# Fitting a nanobody to a WG repeat protein, edit by edit

A glutamate sits on one strand of this target, offering a binder both a charged side chain and a backbone available for hydrogen bonds. Around it lie more acidic residues and several tyrosines. The target is a WG repeat-containing protein from Erysipelotrichia, possibly a single domain of it, and the binder was a 121-residue nanobody.

Target sequence: MQIVECFGKNVFVGKQMVGYIDREGIFINRKKFADITPEGVISRDNIEVGYVDEDGYIIVRDIEVGYIDTDNNFVFYPGNDF

Starting nanobody: QVQLVESGGGLVQAGGSLRLSCAASGFTISKAPTHWYRQAPGKEREWVAAIARREGDTHYADSVKGRFTISRDNAKNTVYLQMNSLKPEDTAVYYCNVIEKEGITDVHEYWGQGTQVTVSA

Predicted complex (target, then binder):
């Protein structure tokens, strides 16, 4: 069973910090992007839209959009439209 | 040991094309995403493009979208950046970068030595 310990961690696009993650969700530029479970399931309005895979890559709508870094922050590749 | 070697840079006139290569050794290039960055003199390093572990999963900076194409040849263990309709502002040293993960939090980042691209007016 995979556990993603991301609560209290930050969200980056490339090297720029743009948000944070808490138990209320993943926030980017002061807006809620999605919810995330400890197992890494990413959802919007209770619909699964993505997940963190077993290697720590972030998948949204079947597109690899980023990864979890060494400090458990979410790092999104630049150029994604959310 | 992981090594990334960029090649294919050079001098080209505006409107021209170049294809950059990032040849990997010491790991299988398709098992990790590959990024291209560039750095012009006196500027910060700028992200250009990425190809994920799935080769159809590509991403581009707005400044190059429609002109550059990132691709991968798994048999040659190489990632390419096809650069068309080149502009003087594309002049930079281009670097490939690999983000290798082992487990949820283990991240290892590798960089090539870079290849110079010069676009003349």
């Amino acid at each position: 069973m995979q556990i993603v310990e991301c609560f209290g961690k930050n969200v980056f696009v490339g090297k720029q910090m743009v948000g944070y993650i808490d138990r209320e969700g993943i926030f980017i530029n002061r807006k809620k992007f999605a919810d995330i479970t400890p197992e890494g399931v990413i959802s919007r309005d209770n619909i699964e839209v993505g997940y963190v895979d077993e290697d720590g890559y972030i998948i949204v709508r079947d597109i690899e959009v980023g990864y979890i870094d060494t400090d458990n922050n979410f790092v999104f590749y630049p150029g994604n439209d959310f | 040991q992981v090594q990334l070697v960029e090649s294919g840079g050079g001098l080209v006139q505006a409107g021209g094309s170049l294809r950059l290569s990032c040849a990997a050794s010491g790991f299988t290039i398709s098992k990790a995403p590959t990024h291209w960055y560039r750095q012009a003199p006196g500027k910060e390093r700028e992200w250009v493009a990425a190809i994920a572990r799935r080769e159809g999963d590509t991403h581009y900076a707005d400044s190059v979208k429609g002109r550059f194409t990132i691709s991968r040849d798994n048999a040659k263990n190489t990632v390419y950046l096809q650069m068309n309709s080149l502009k003087p502002e594309d002049t930079a040293v281009y670097y490939c970068n690999v983000i290798e993960k082992e487990g949820i939090t283990d991240v290892h980042e590798y960089w090539g030595q870079g290849t110079q691209v010069t676009v003349s007016a």

Every structure here was modelled, and each gain, loss or tie is a computed estimate with no measurement behind it. Residues are numbered sequentially along each chain, without an antibody numbering scheme.

That glutamate is the target's E64. In the starting model, the nanobody's CDR2 loop gathered around it: A52 rested against it, R53 formed a salt bridge, and D57 and H59 hydrogen-bonded to its backbone. CDR1 met the target's Y57 and Y77, CDR3 lay across the target's Y67, and framework residue W47 covered the target's P78 and G79. A script chose the edits, applying each to the current lead, the best design up to that point.

## Step 1: R53G

R53G, in CDR2, was predicted to be helpful. The arginine had formed salt bridges with the target's D53, D55 and E64 and leaned on its Y57. Glycine gave all that up and made a backbone hydrogen bond to E64.

CDR1 gained as well: K31 bonded through its backbone to the target's Y57, while P33 and H35 picked up contacts with the target's Y67. In CDR3, K101 lost its packing on the target's D55, and V107 left Y67. Glycine may have let the loop settle closer, in a fit worth more than the salt bridges. The edit was carried forward.

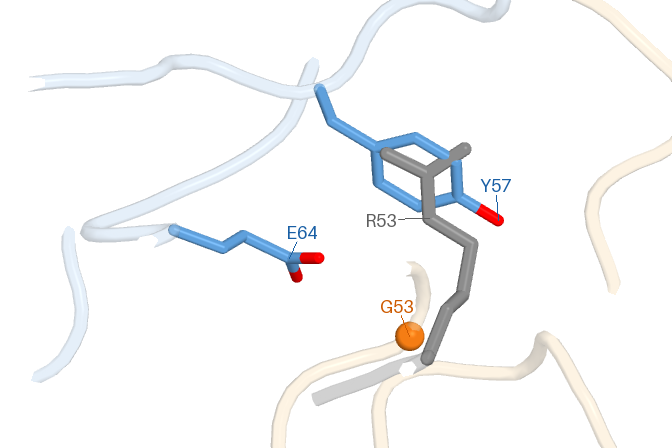
R53G near the target's Y57 and E64, with the old binder laid onto the new pose, the old side chain in gray, the new residue in orange and target residues in blue. Here and below, any dashes link polar atoms that lie close in one sampled model; the description keeps to bonds found in a majority of the models.

## Step 2: N97Q

With N97Q, at the base of CDR3, the design scored below the current lead. Asparagine only grazed the target's K15, and glutamine did no more. The visible loss was elsewhere, as the nanobody's W111 stopped packing against K15. The extra methylene may have disturbed neighboring side chains, so N97 stayed.

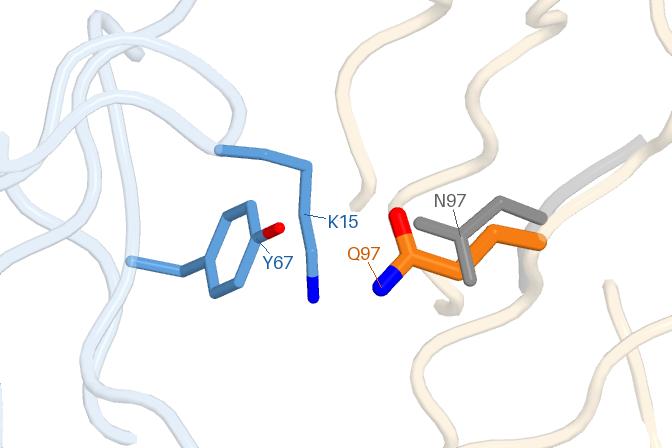
N97Q with the target's K15 and Y67.

## Step 3: G103Y

The CDR3 edit G103Y was predicted to be harmful. Glycine had brushed the target's D55, whereas tyrosine found no stable partner, and the nanobody's K101 lost its packing against the target's Y67. Glycine can adopt backbone angles that other residues resist, and the loop may have depended on that freedom.

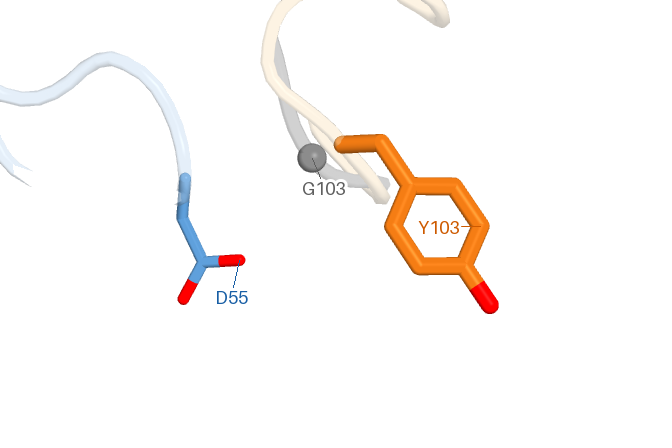
G103Y beside the target's D55.

## Step 4: G53L

Placing leucine in CDR2 through G53L was predicted to be severely damaging. The glycine's backbone had bonded to the target's E64, but the leucine variant could not be placed on the target with confidence.

Size alone is an incomplete explanation, since the larger arginine had been accommodated here. Arginine is flexible and could pair with the surrounding acids. Leucine plausibly obstructed the close approach while offering those charges nothing.

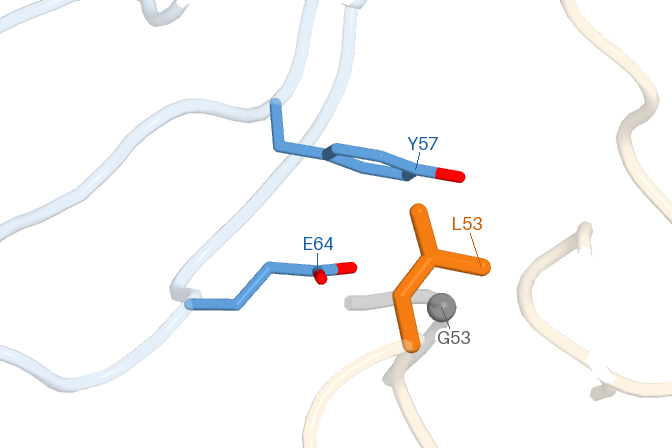
G53L near the target's Y57 and E64, with the variant laid onto the earlier design's pose.

## Step 5: A52Y

One position earlier in CDR2, A52Y scored far below the current lead. Alanine's methyl group had been tucked against the target's E64 and Y77. With tyrosine, the model gave no reliable binding arrangement, which suggests that there was too little room for an aromatic ring.

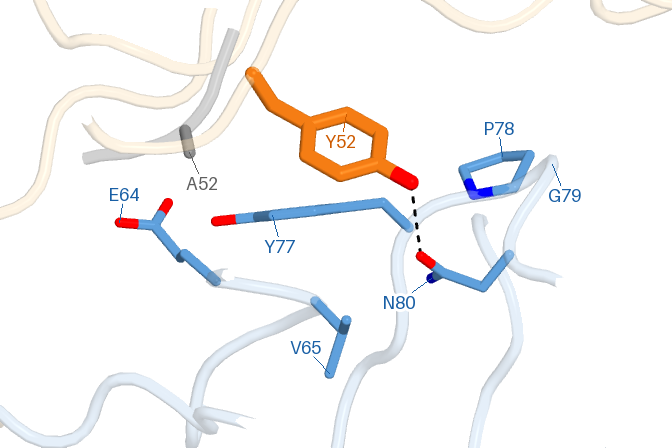
A52Y with the target's E64, V65, Y77, P78, G79 and N80.

## Step 6: P33D

P33D, in CDR1, was predicted to be very harmful. Proline had nestled among the target's Y57, Y67 and Y77, and the aspartate variant had no convincing placement. Proline's nonpolar ring suits aromatic surfaces and stiffens the backbone. Aspartate removed both features and brought a negative charge to an already acidic site, any of which could have contributed.

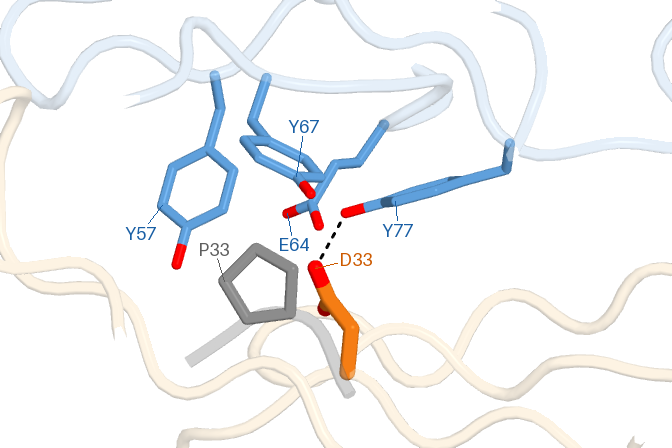
P33D among the target's Y57, E64, Y67 and Y77.

## Step 7: N97I

The design carrying N97I fell far below the current lead in score. Although this CDR3 asparagine had only a marginal contact with the target's K15, isoleucine left the whole pose uncertain. The contacts do not explain so large an effect. Given the glutamine result, a short polar residue here may help support the loop itself.

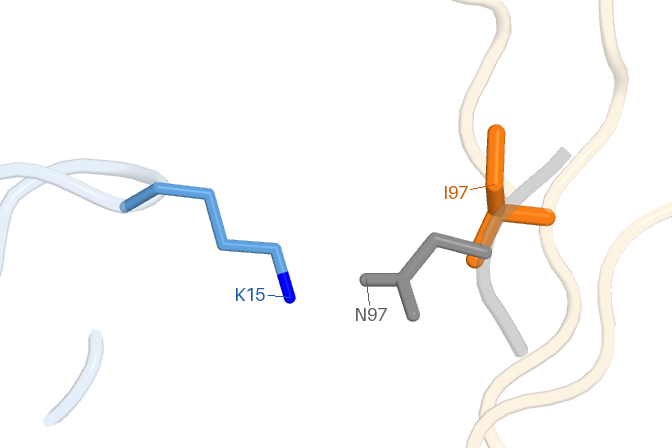
N97I near the target's K15.

## Step 8: E109Y

E109Y, toward the end of CDR3, was predicted to be highly damaging. Glutamate had made a salt bridge with the target's K15, a positive charge on a largely acidic surface. With tyrosine, no dependable pose emerged. The lost charge pair is a likely cause, though the ring's bulk may also have mattered.

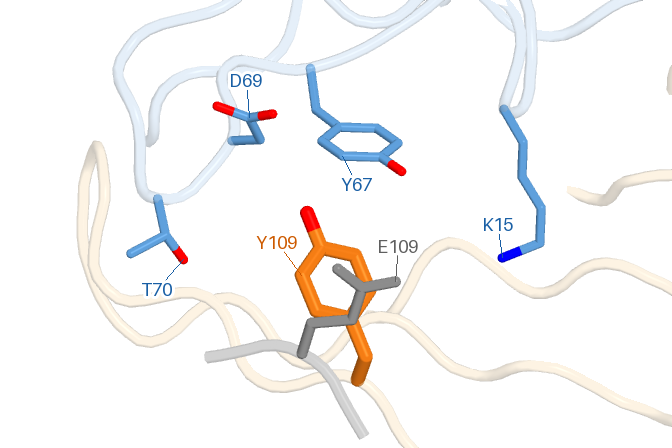
E109Y with the target's K15, Y67, D69 and T70.

## Step 9: A52S

A52S scored below the current lead. Serine rested against the target's E64 and Y77 just as alanine had, so the contacts showed no obvious defect. Its hydroxyl may have been costly to bury without a new hydrogen bond. Together with the tyrosine result, this suggested a CDR2 position suited to something small and nonpolar.

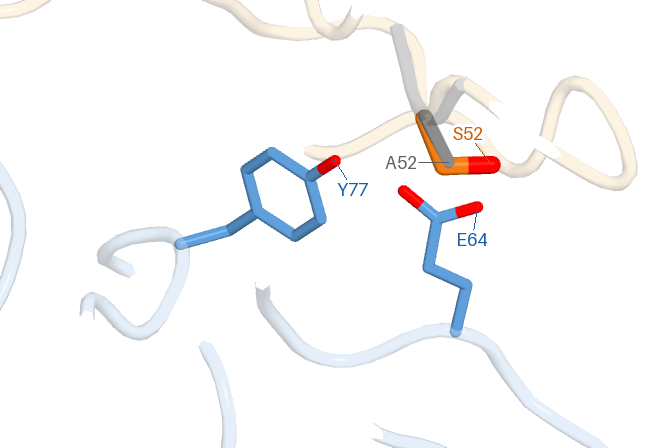
A52S against the target's E64 and Y77.

## Step 10: V107Q

V107Q, in CDR3, was predicted to be advantageous. Valine had lain against the target's D69 and T70. Glutamine kept those contacts and added a hydrogen bond to the backbone of the target's I68, probably because its longer side chain could bring an amide within reach of the strand.

Other bonds shifted too. In CDR2, G53 and E55 gained backbone hydrogen bonds to the target's Y77 and E64, respectively. The nanobody's H35 lost its bond to the target's Y67, and K101 gave up its own bond to I68. This design, R53G/V107Q, became the current lead.

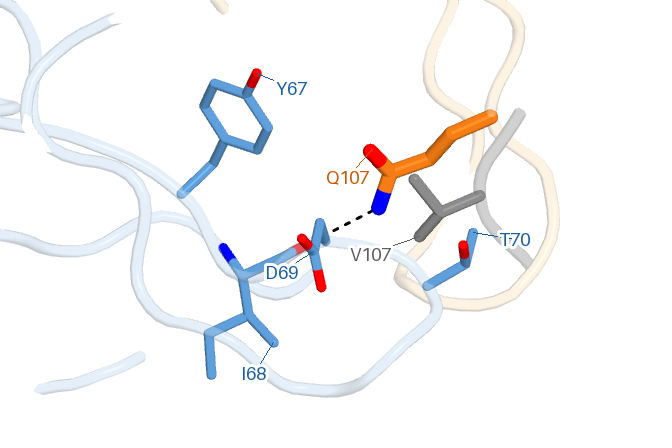
V107Q alongside the target's Y67, I68, D69 and T70.

## Step 11: Q107T

Shortening that side chain with Q107T was predicted to be harmful. Threonine still touched the target's D69 and T70 but made no bond to I68. Much of the previous rearrangement reversed: the nanobody's H35 and K101 recovered their earlier bonds, and G53 and E55 lost their new ones. K101 also lost a bond to the backbone of the target's D55, while I104 gained packing on the target's Q2.

Threonine is polar but shaped like valine, so reach seemed to matter along with polarity. Q107 was kept.

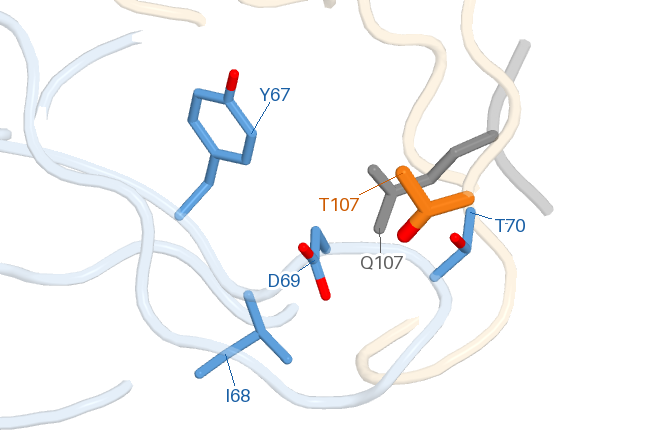
Q107T alongside the target's Y67, I68, D69 and T70.

## Step 12: K31R

K31R, in CDR1, was predicted to be harmless, scoring about level with the current lead. Arginine preserved the backbone hydrogen bond to the target's Y57 and added a salt bridge to its D55. Exposed charge pairs compete with water, which may be why the addition brought no clear benefit. The edit was not carried forward.

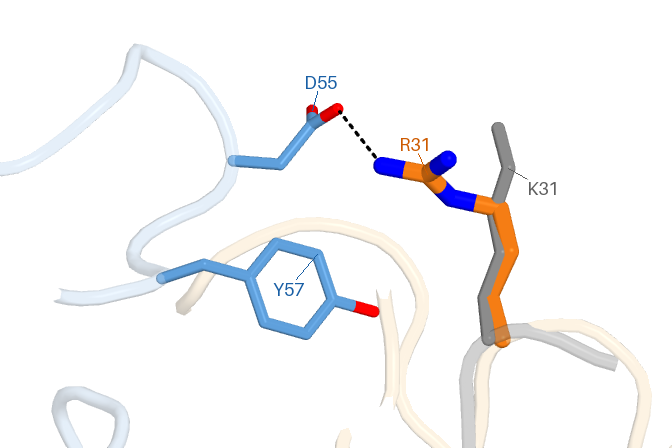
K31R with the target's D55 and Y57.

## Step 13: T105V

The CDR3 edit T105V was predicted to be tolerated, with essentially no change. These similarly shaped residues both just skimmed the target's T70, so the hydroxyl appeared dispensable. The nanobody's G53 and E55 lost the backbone bonds gained in step 10, a reason not to credit those bonds too heavily. The current lead kept T105.

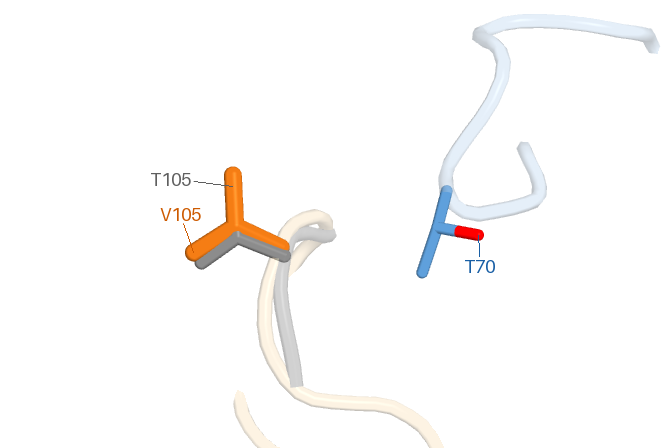
T105V near the target's T70.

## Step 14: I99L

I99L scored about the same as the current lead. Both isomers packed against the target's Y67 from CDR3. The ring apparently accepted either aliphatic partner, wherever its branch lay, and I99 remained.

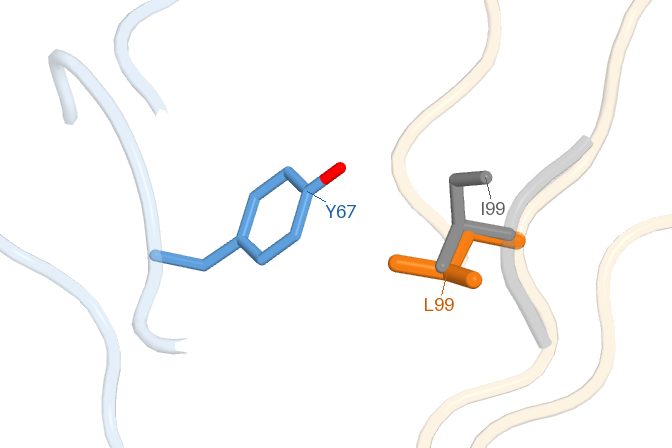
I99L against the target's Y67.

## Step 15: E55D

In CDR2, E55D was predicted to be helpful. Like glutamate, aspartate bonded through its backbone to the target's E64. It also packed against E64, which put two negative charges close together.

That would ordinarily be unfavorable, so the contacts explain the gain only partly. The shorter side chain may have fitted more snugly or steadied the CDR2 turn, where aspartate is often at home. The edit joined the current lead.

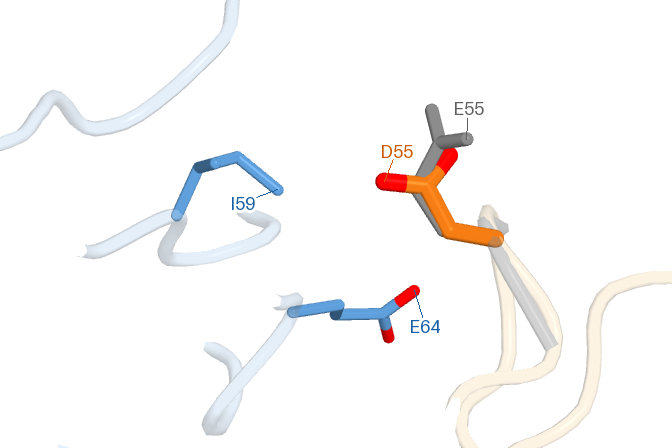
E55D with the target's I59 and E64.

## Step 16: G103H

G103H, in CDR3, was predicted to be strongly damaging. Glycine's light touch on the target's D55 gave way to a histidine with no lasting contact, and the nanobody's I104 came off the target's G56.

Other changes looked favorable. The nanobody's H35, Y37 and K101 gained contacts with the target's Y67, K15 and I68, respectively, and its D57 no longer held its charge close to the target's E64. These changes do not account for the drop. As with tyrosine, a ring in place of glycine may have distorted the loop.

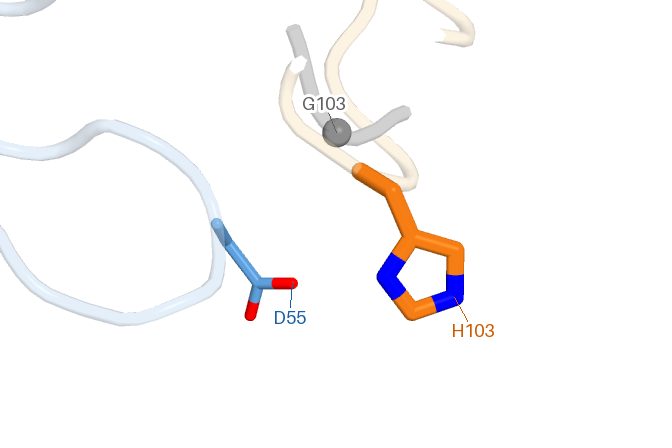
G103H beside the target's D55.

## The resulting design

The best design overall was R53G/E55D/V107Q. It scored far above the starting nanobody, although its predicted interface was only moderately confident and whether it binds is unknown.

Final nanobody: QVQLVESGGGLVQAGGSLRLSCAASGFTISKAPTHWYRQAPGKEREWVAAIAGRDGDTHYADSVKGRFTISRDNAKNTVYLQMNSLKPEDTAVYYCNVIEKEGITDQHEYWGQGTQVTVSA

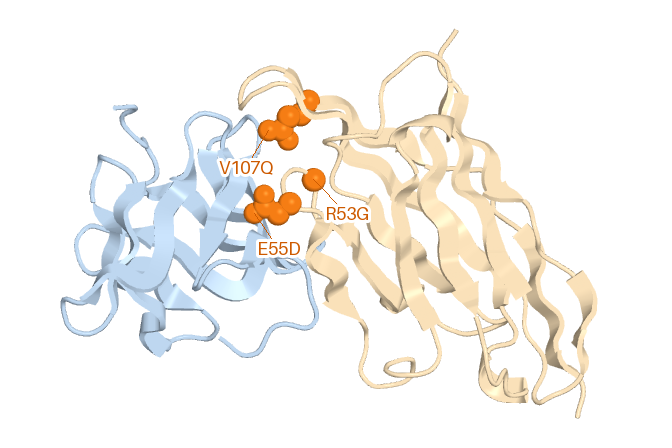
The whole final complex, with the target in pale blue, the binder in pale orange and side chains that differ from the start as orange spheres.

## What this target wants from a binder

The predictions favored a CDR2 fitted closely around the target's E64, with alanine at binder position 52, glycine at 53 and aspartate at 55. The binder's D57 and H59 bonded to the E64 backbone, and its R54 paired with the target's D53, though none of those three was tested by an edit.

The target's tyrosines were well served by nonpolar partners: proline at binder position 33, and isoleucine or leucine at 99. The binder's K101 and W47, also untested, added packing on the target's Y57 and Y67 and on its P78 and G79, respectively. In CDR3, the models preferred a glutamine at 107 long enough to reach the target's I68 backbone, and a glutamate at 109 opposite its K15.

The predictions argued against bulk or a hydroxyl at binder position 52, leucine at 53, a negative charge at 33 and tyrosine at 109. They also favored keeping the binder's N97 and G103, despite how little either touched the target. Extra salt bridges were not reliably rewarded on this acidic surface, where close fit and backbone hydrogen bonds appeared to be the better guides.